Biochemist: The target is a DUF4258 domain-containing protein from the Parcubacteria group: MTIVFTKHARAKFAVLRRHGIRVTEEMVIRAVERPEAVDHARAPLRIAQTTLDAAHVLRVIYRTAGRRRIIITFYPGRITQYGNRTTA

The starting nanobody, numbered sequentially like the target, is: QVQLQESGGGLVQAGGSLRLSCAASGSIGSIPLSGWYRQAPGKQREFVAISDGGENYYAGSVKGRFTISRDNAKNTVYLQMNSLEPEDTAVYYCNVIVGYDEYWGQGTQVTVSA

Computed backbone of the complex, before any changes:
Amino acid sequence: MTIVFTKHARAKFAVLRRHGIRVTEEMVIRAVERPEAVDHARAPLRIAQTTLDAAHVLRVIYRTAGRRRIIITFYPGRITQYGNRTTA
Amino acid sequence: QVQLQESGGGLVQAGGSLRLSCAASGSIGSIPLSGWYRQAPGKQREFVAISDGGENYYAGSVKGRFTISRDNAKNTVYLQMNSLEPEDTAVYYCNVIVGYDEYWGQGTQVTVSA
Repeated sequence: MTIVFTKHARAKFAVLRRHGIRVTEEMVIRAVERPEAVDHARAPLRIAQTTLDAAHVLRVIYRTAGRRRIIITFYPGRITQYGNRTTA
Repeated sequence: QVQLQESGGGLVQAGGSLRLSCAASGSIGSIPLSGWYRQAPGKQREFVAISDGGENYYAGSVKGRFTISRDNAKNTVYLQMNSLEPEDTAVYYCNVIVGYDEYWGQGTQVTVSA
């Protein structure tokens, strides 16, 4: 599996940091490789989700293209809104 | 609390155009992440377009025909839909993420007749 960032997705790290939200490339990659949950309700896009901190999750919007997963964007969210569900 | 109000849906003949609007209530400044999704009867909700302030991203089925845009002064997200086809018939939902919170509209019906 190869994870590819769009130009926009790479720019998003600095945008979030300016708002006090620290998300690293490693965190995004880990979320897509080993998600705690995957939201499929927006086909064909998938949203990988992992815990960001005690009250928040990281949500990563991506699409698949063969063996590649292309990161479109990502954003933080509240655990109370999305929960944490296993989709095994 | 932000509420989204969609408008601009309706009945249109194939080949026609519609412009959907999604106005956010309340004072939220700029809209950093927004999108449009649609659901036809008996089908799963599907992605149409996402805007994240720098790039817009489209489903393959609408690329070249639909354009997402926004007006930050009016707190409004738009979907310009051109060259409409009967397969575009669905309820269209707008979606906005502000800070840590995701908001959805109630949907607006678009019906494209042959």

Structural biologist: All structures and binding outcomes here are computed predictions, not measurements.

Biochemist: Would I31->L/L33->I in the nanobody's CDR1 tighten or loosen its grip?

Structural biologist: Tighten it, by prediction, so this candidate becomes the parent sequence. Position 31 has no steady contact either way, and I33 rests against target Y75 as leucine did. The contacts don't explain the gain.

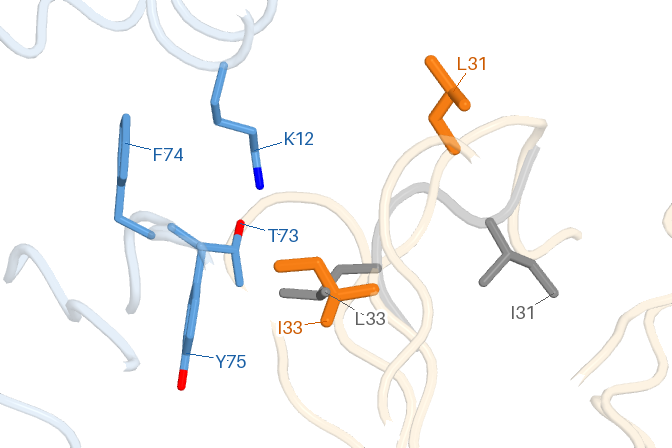
I31->L/L33->I near target K12, T73, F74 and Y75, with old side chains gray, new ones orange and target residues blue. Throughout, dashed lines are the polar contacts of just the one model drawn; only those that persist from model to model count as bonds in the text.

Biochemist: With I97->F/E102->W in CDR3, is the binder stronger or weaker?

Structural biologist: Much weaker, as modelled, with no reliable pose. I97 normally lies against target Y75, while E102 forms a salt bridge with target R42 and hydrogen bonds to Q81 and Y82. Either bulky replacement could disrupt that arrangement.

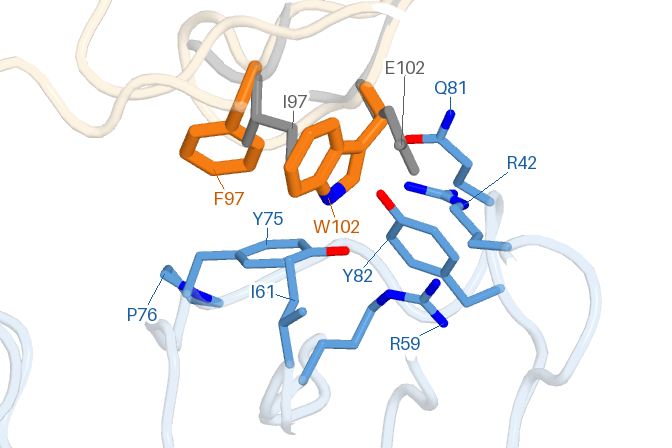
I97->F/E102->W overlaid on the parent's pose, near target R42, Y75, Q81 and Y82.

Biochemist: Does Y100->T, also in CDR3, tend to improve or spoil binding?

Structural biologist: It is predicted to spoil it badly. The tyrosine nestles among target I21, H56, P76 and R78. Threonine hydrogen-bonds to R78 but loses I21, and is probably too small to fill the site.

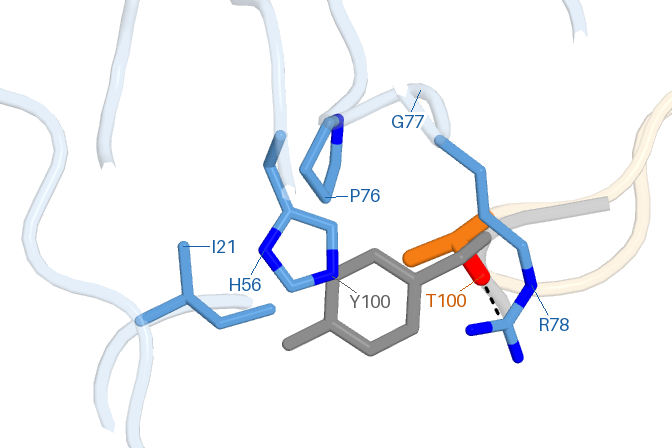
Y100->T among target I21, H56, P76 and R78.

Biochemist: Is the binder improved by Y100->E?

Structural biologist: It appears not; predicted binding worsens sharply. Glutamate gains a salt bridge to target R78 and a hydrogen bond to H56, but gives up I21 and P76. Charge pairing seems a poor replacement for the ring's broad surface.

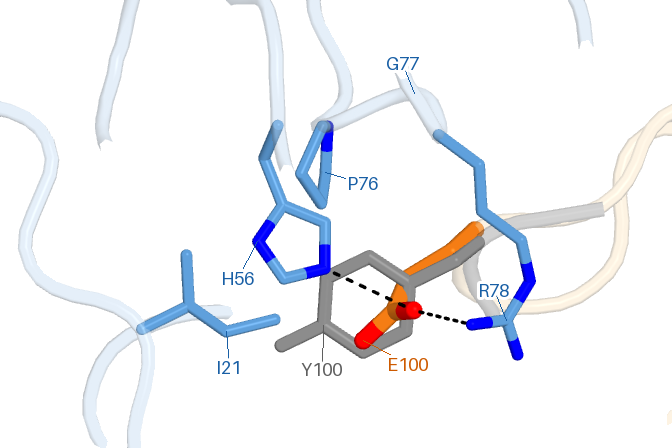
Y100->E among target I21, H56, P76 and R78.

Biochemist: Does I97->V/Y100->D strengthen or weaken the complex?

Structural biologist: Weakens it greatly in the prediction, leaving no trustworthy pose. Valine trims the side chain facing target Y75, and aspartate removes the ring beside P76. The earlier losses at position 100 make me suspect the aspartate.

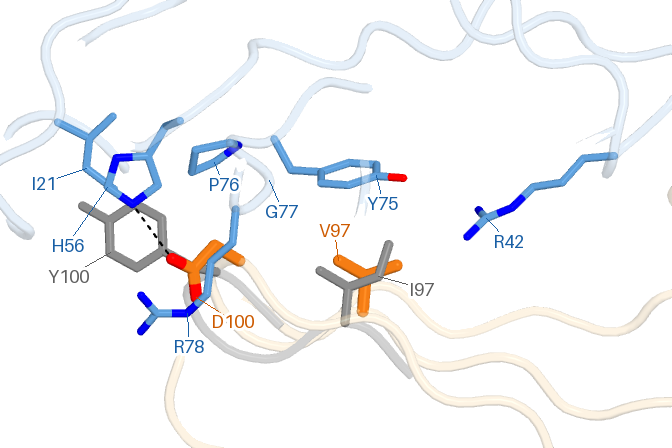
I97->V/Y100->D near target I21, H56, Y75, P76 and R78.

Biochemist: Would I97->V/Y100->F tighten or loosen the grip?

Structural biologist: Neither, the prediction suggests, so the parent sequence stays. Valine still reaches target Y75. Phenylalanine keeps the tyrosine's partners, adding target G77 and a backbone hydrogen bond with R78. Valine is tolerated here, which further implicates the aspartate in the previous candidate.

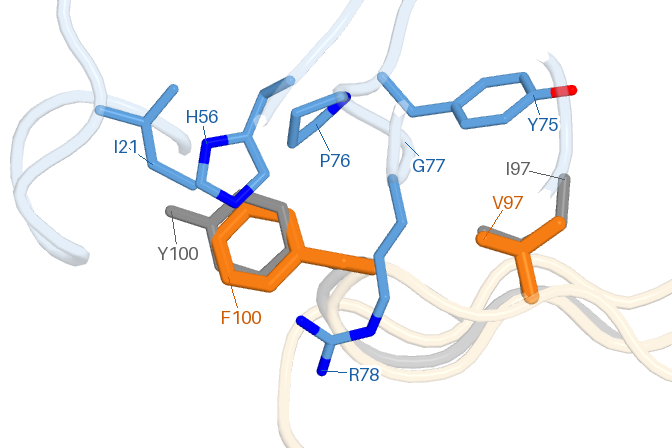
I97->V/Y100->F near target I21, H56, Y75, P76, G77 and R78.

Biochemist: With D101->Q in CDR3, is the binder stronger or weaker?

Structural biologist: Neither; predicted binding is comparable, and we keep aspartate. Glutamine loses the salt bridge to target R78 but still leans against it, so that charge pair seems dispensable.

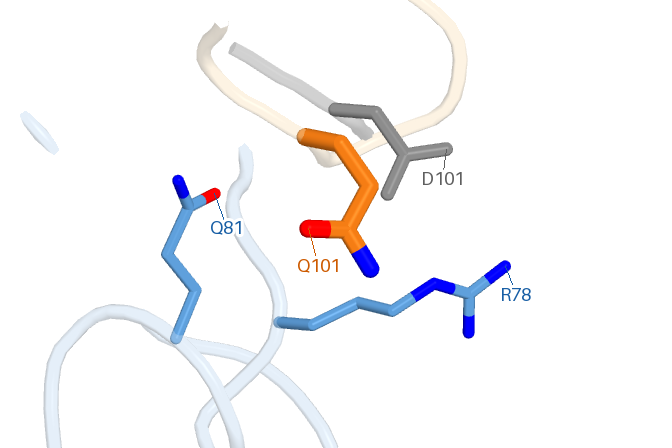
D101->Q beside target R78 and Q81.

Biochemist: Does E55->L/Y100->F tend to improve or spoil binding?

Structural biologist: It is predicted to improve it, giving a new parent sequence. In CDR2, leucine replaces glutamate against target H8, perhaps offering the ring a better nonpolar surface. F100 again adds target G77 and the backbone bond to R78, and binder Y57 gains a hydrogen bond to target R63. The earlier neutral result with F100 points toward leucine, but neither substitution is tested alone.

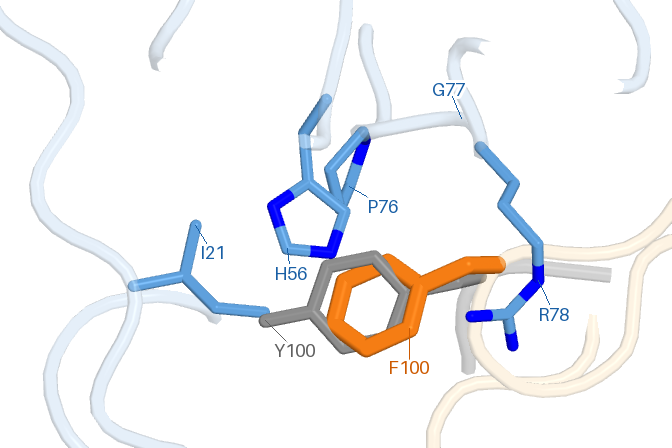
Y100->F among target I21, H56, P76, G77 and R78.

Biochemist: Is the binder improved by I33->T/L55->I?

Structural biologist: It appears not; modelled binding is far worse. Threonine trades packing on target Y75 for a hydrogen bond to K12. I55 still touches target H8 and adds a backbone hydrogen bond, while binder D52 loses its bond to that histidine. Lost nonpolar cover on Y75 is a plausible cause, though either substitution could contribute.

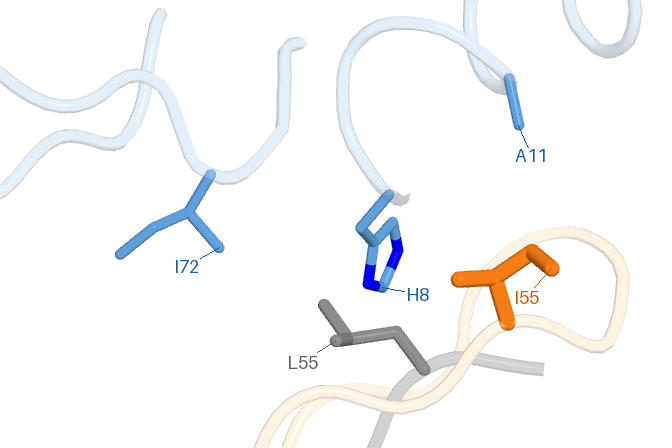
L55->I near target H8, A11 and I72.

Biochemist: Does Y57->L/E102->W strengthen or weaken the complex?

Structural biologist: Weakens it severely, by prediction, and no dependable pose emerges. In CDR2, Y57 hydrogen-bonds to target R63 and sits against I72; leucine's side chain cannot make that bond. Tryptophan again removes the charge facing target R42, so I can't blame position 57 alone.

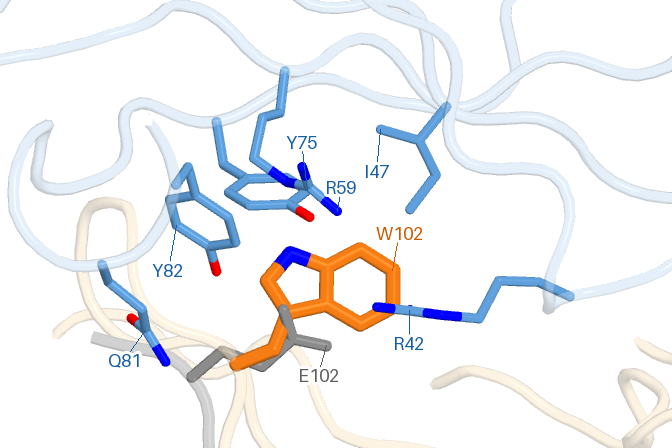
E102->W overlaid on the parent's pose, near target R42, Q81 and Y82.

Biochemist: Would P32->A/F100->Y tighten or loosen the grip?

Structural biologist: Likely neither, as computed, so the parent sequence stands. Position 32 in CDR1 makes no lasting contact before or after. Tyrosine loses target I21 but keeps the other partners, including the backbone bond to R78. Either ring seems acceptable.

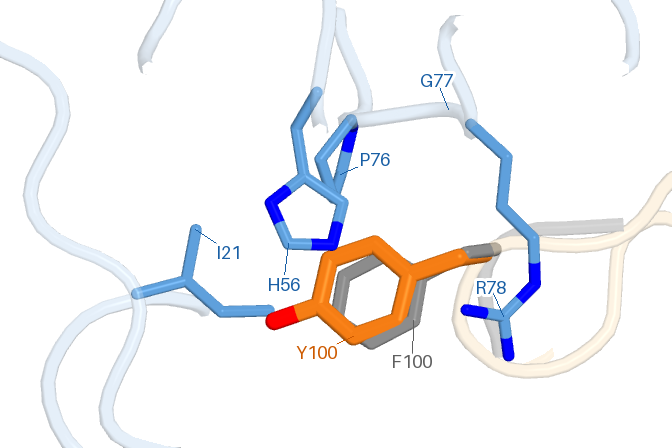
F100->Y among target I21, H56, P76, G77 and R78.

Biochemist: With E102->F, is the binder stronger or weaker?

Structural biologist: Far weaker, in the prediction. Phenylalanine lies against target Q81 and Y82 and keeps the backbone bond to Q81, but loses the R42 salt bridge and Y82 hydrogen bond. Binder framework residues R45 and F47 also lose hydrogen bonds to that arginine's loop. This lone substitution suggests that the carboxylate anchors the region.

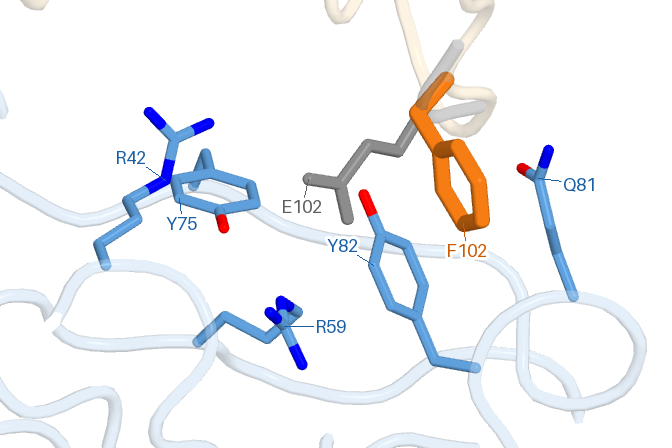
E102->F near target R42, Q81 and Y82.

Biochemist: Does L31->F/E102->M tend to improve or spoil binding?

Structural biologist: It is expected to spoil it badly. In the current parent sequence, L31 rests on target H19, whereas phenylalanine only grazes V15 and H19. Methionine is flexible like glutamate and still touches target Y82, but loses the same salt bridge and hydrogen bond. That fits a need for charge, although position 31 may share the blame.

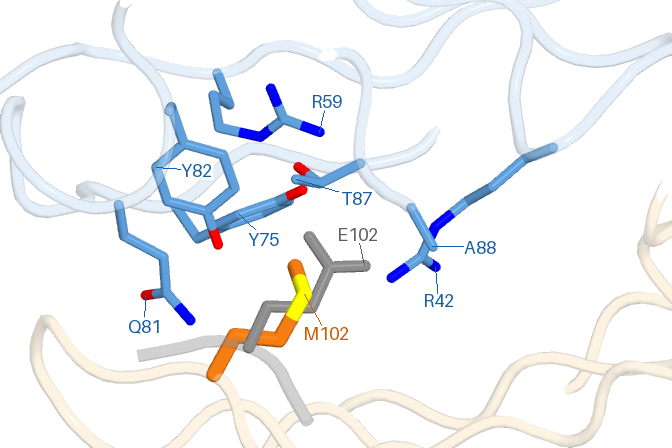
E102->M near target R42, Q81 and Y82.

Biochemist: Is the binder improved by Y57->D/F100->K?

Structural biologist: It appears not; predicted binding falls steeply. Aspartate forms a salt bridge with target R63 but leaves I72. Lysine hydrogen-bonds to target H56 but loses I21, G77 and the backbone bond to R78, and puts positive charge near that arginine. The new polar contacts apparently cannot make up for the missing rings.

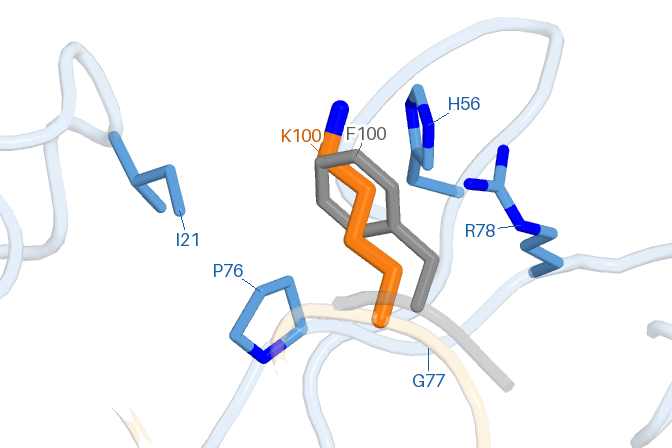
F100->K among target I21, H56, P76, G77 and R78.

Biochemist: Does I97->P strengthen or weaken the complex?

Structural biologist: Weakens it greatly, as modelled. Proline loses the contact with target Y75, and although binder P32 now touches that ring, it seems not to compensate. Proline also lacks a backbone NH and may distort the base of CDR3.

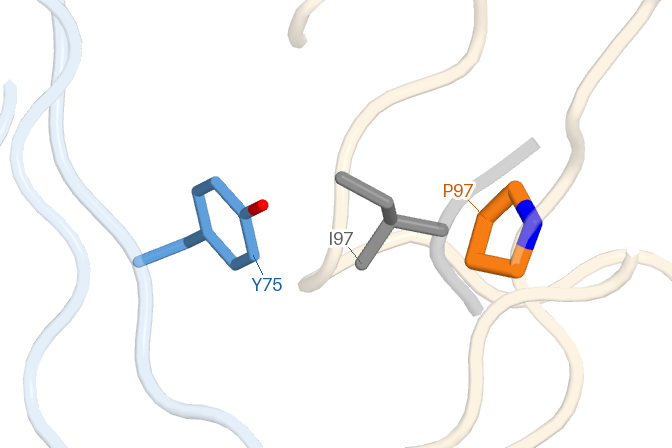
I97->P beside target Y75.

Biochemist: Would S30->Y in CDR1 tighten or loosen the grip?

Structural biologist: Tighten it, by prediction, and this candidate becomes the parent sequence. Serine hardly reaches target H19, while tyrosine settles against it, probably extending the interface with its larger surface. Binder D101 also regains contact with target R78.

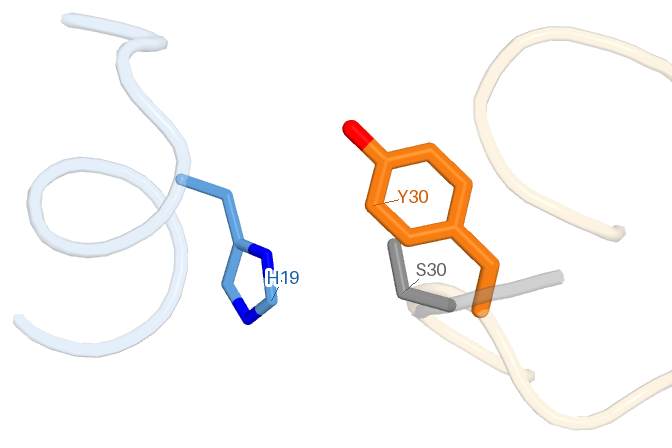
S30->Y beside target H19.

Biochemist: Which candidate is best overall?

Structural biologist: That one, carrying S30->Y/I31->L/L33->I/E55->L/Y100->F. It has a confidently modelled interface and is predicted to bind far better than the start: QVQLQESGGGLVQAGGSLRLSCAASGSIGYLPISGWYRQAPGKQREFVAISDGGLNYYAGSVKGRFTISRDNAKNTVYLQMNSLEPEDTAVYYCNVIVGFDEYWGQGTQVTVSA

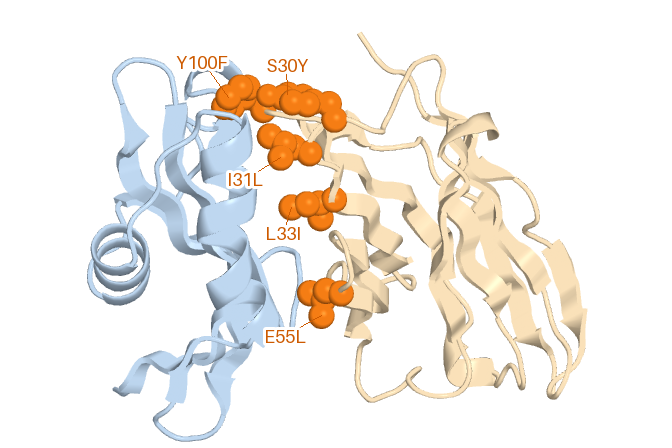
The final complex, with the target pale blue, the binder pale orange and substituted side chains as orange spheres.

Biochemist: What does this target want from a binder?

Structural biologist: The predictions favor an aromatic ring at binder position 100, among target I21, H56, P76 and R78, and glutamate at 102, facing target R42 and Y82. They favor branched nonpolar side chains at 33 and 97 against target Y75, and tyrosine at 30 against target H19. With less certainty, since these change only in pairs, they favor leucine at 31 and 55 and tyrosine at 57.

Throughout the retained designs, binder D52 meets target H8, while framework Y37, F47 and W104 line the target's R42 loop, though none is varied. Binder positions 32 and 101 look more forgiving. The predictions argue against proline at 97, hydrophobic replacements at 102, and trading ring or nonpolar packing for a new hydrogen bond or salt bridge.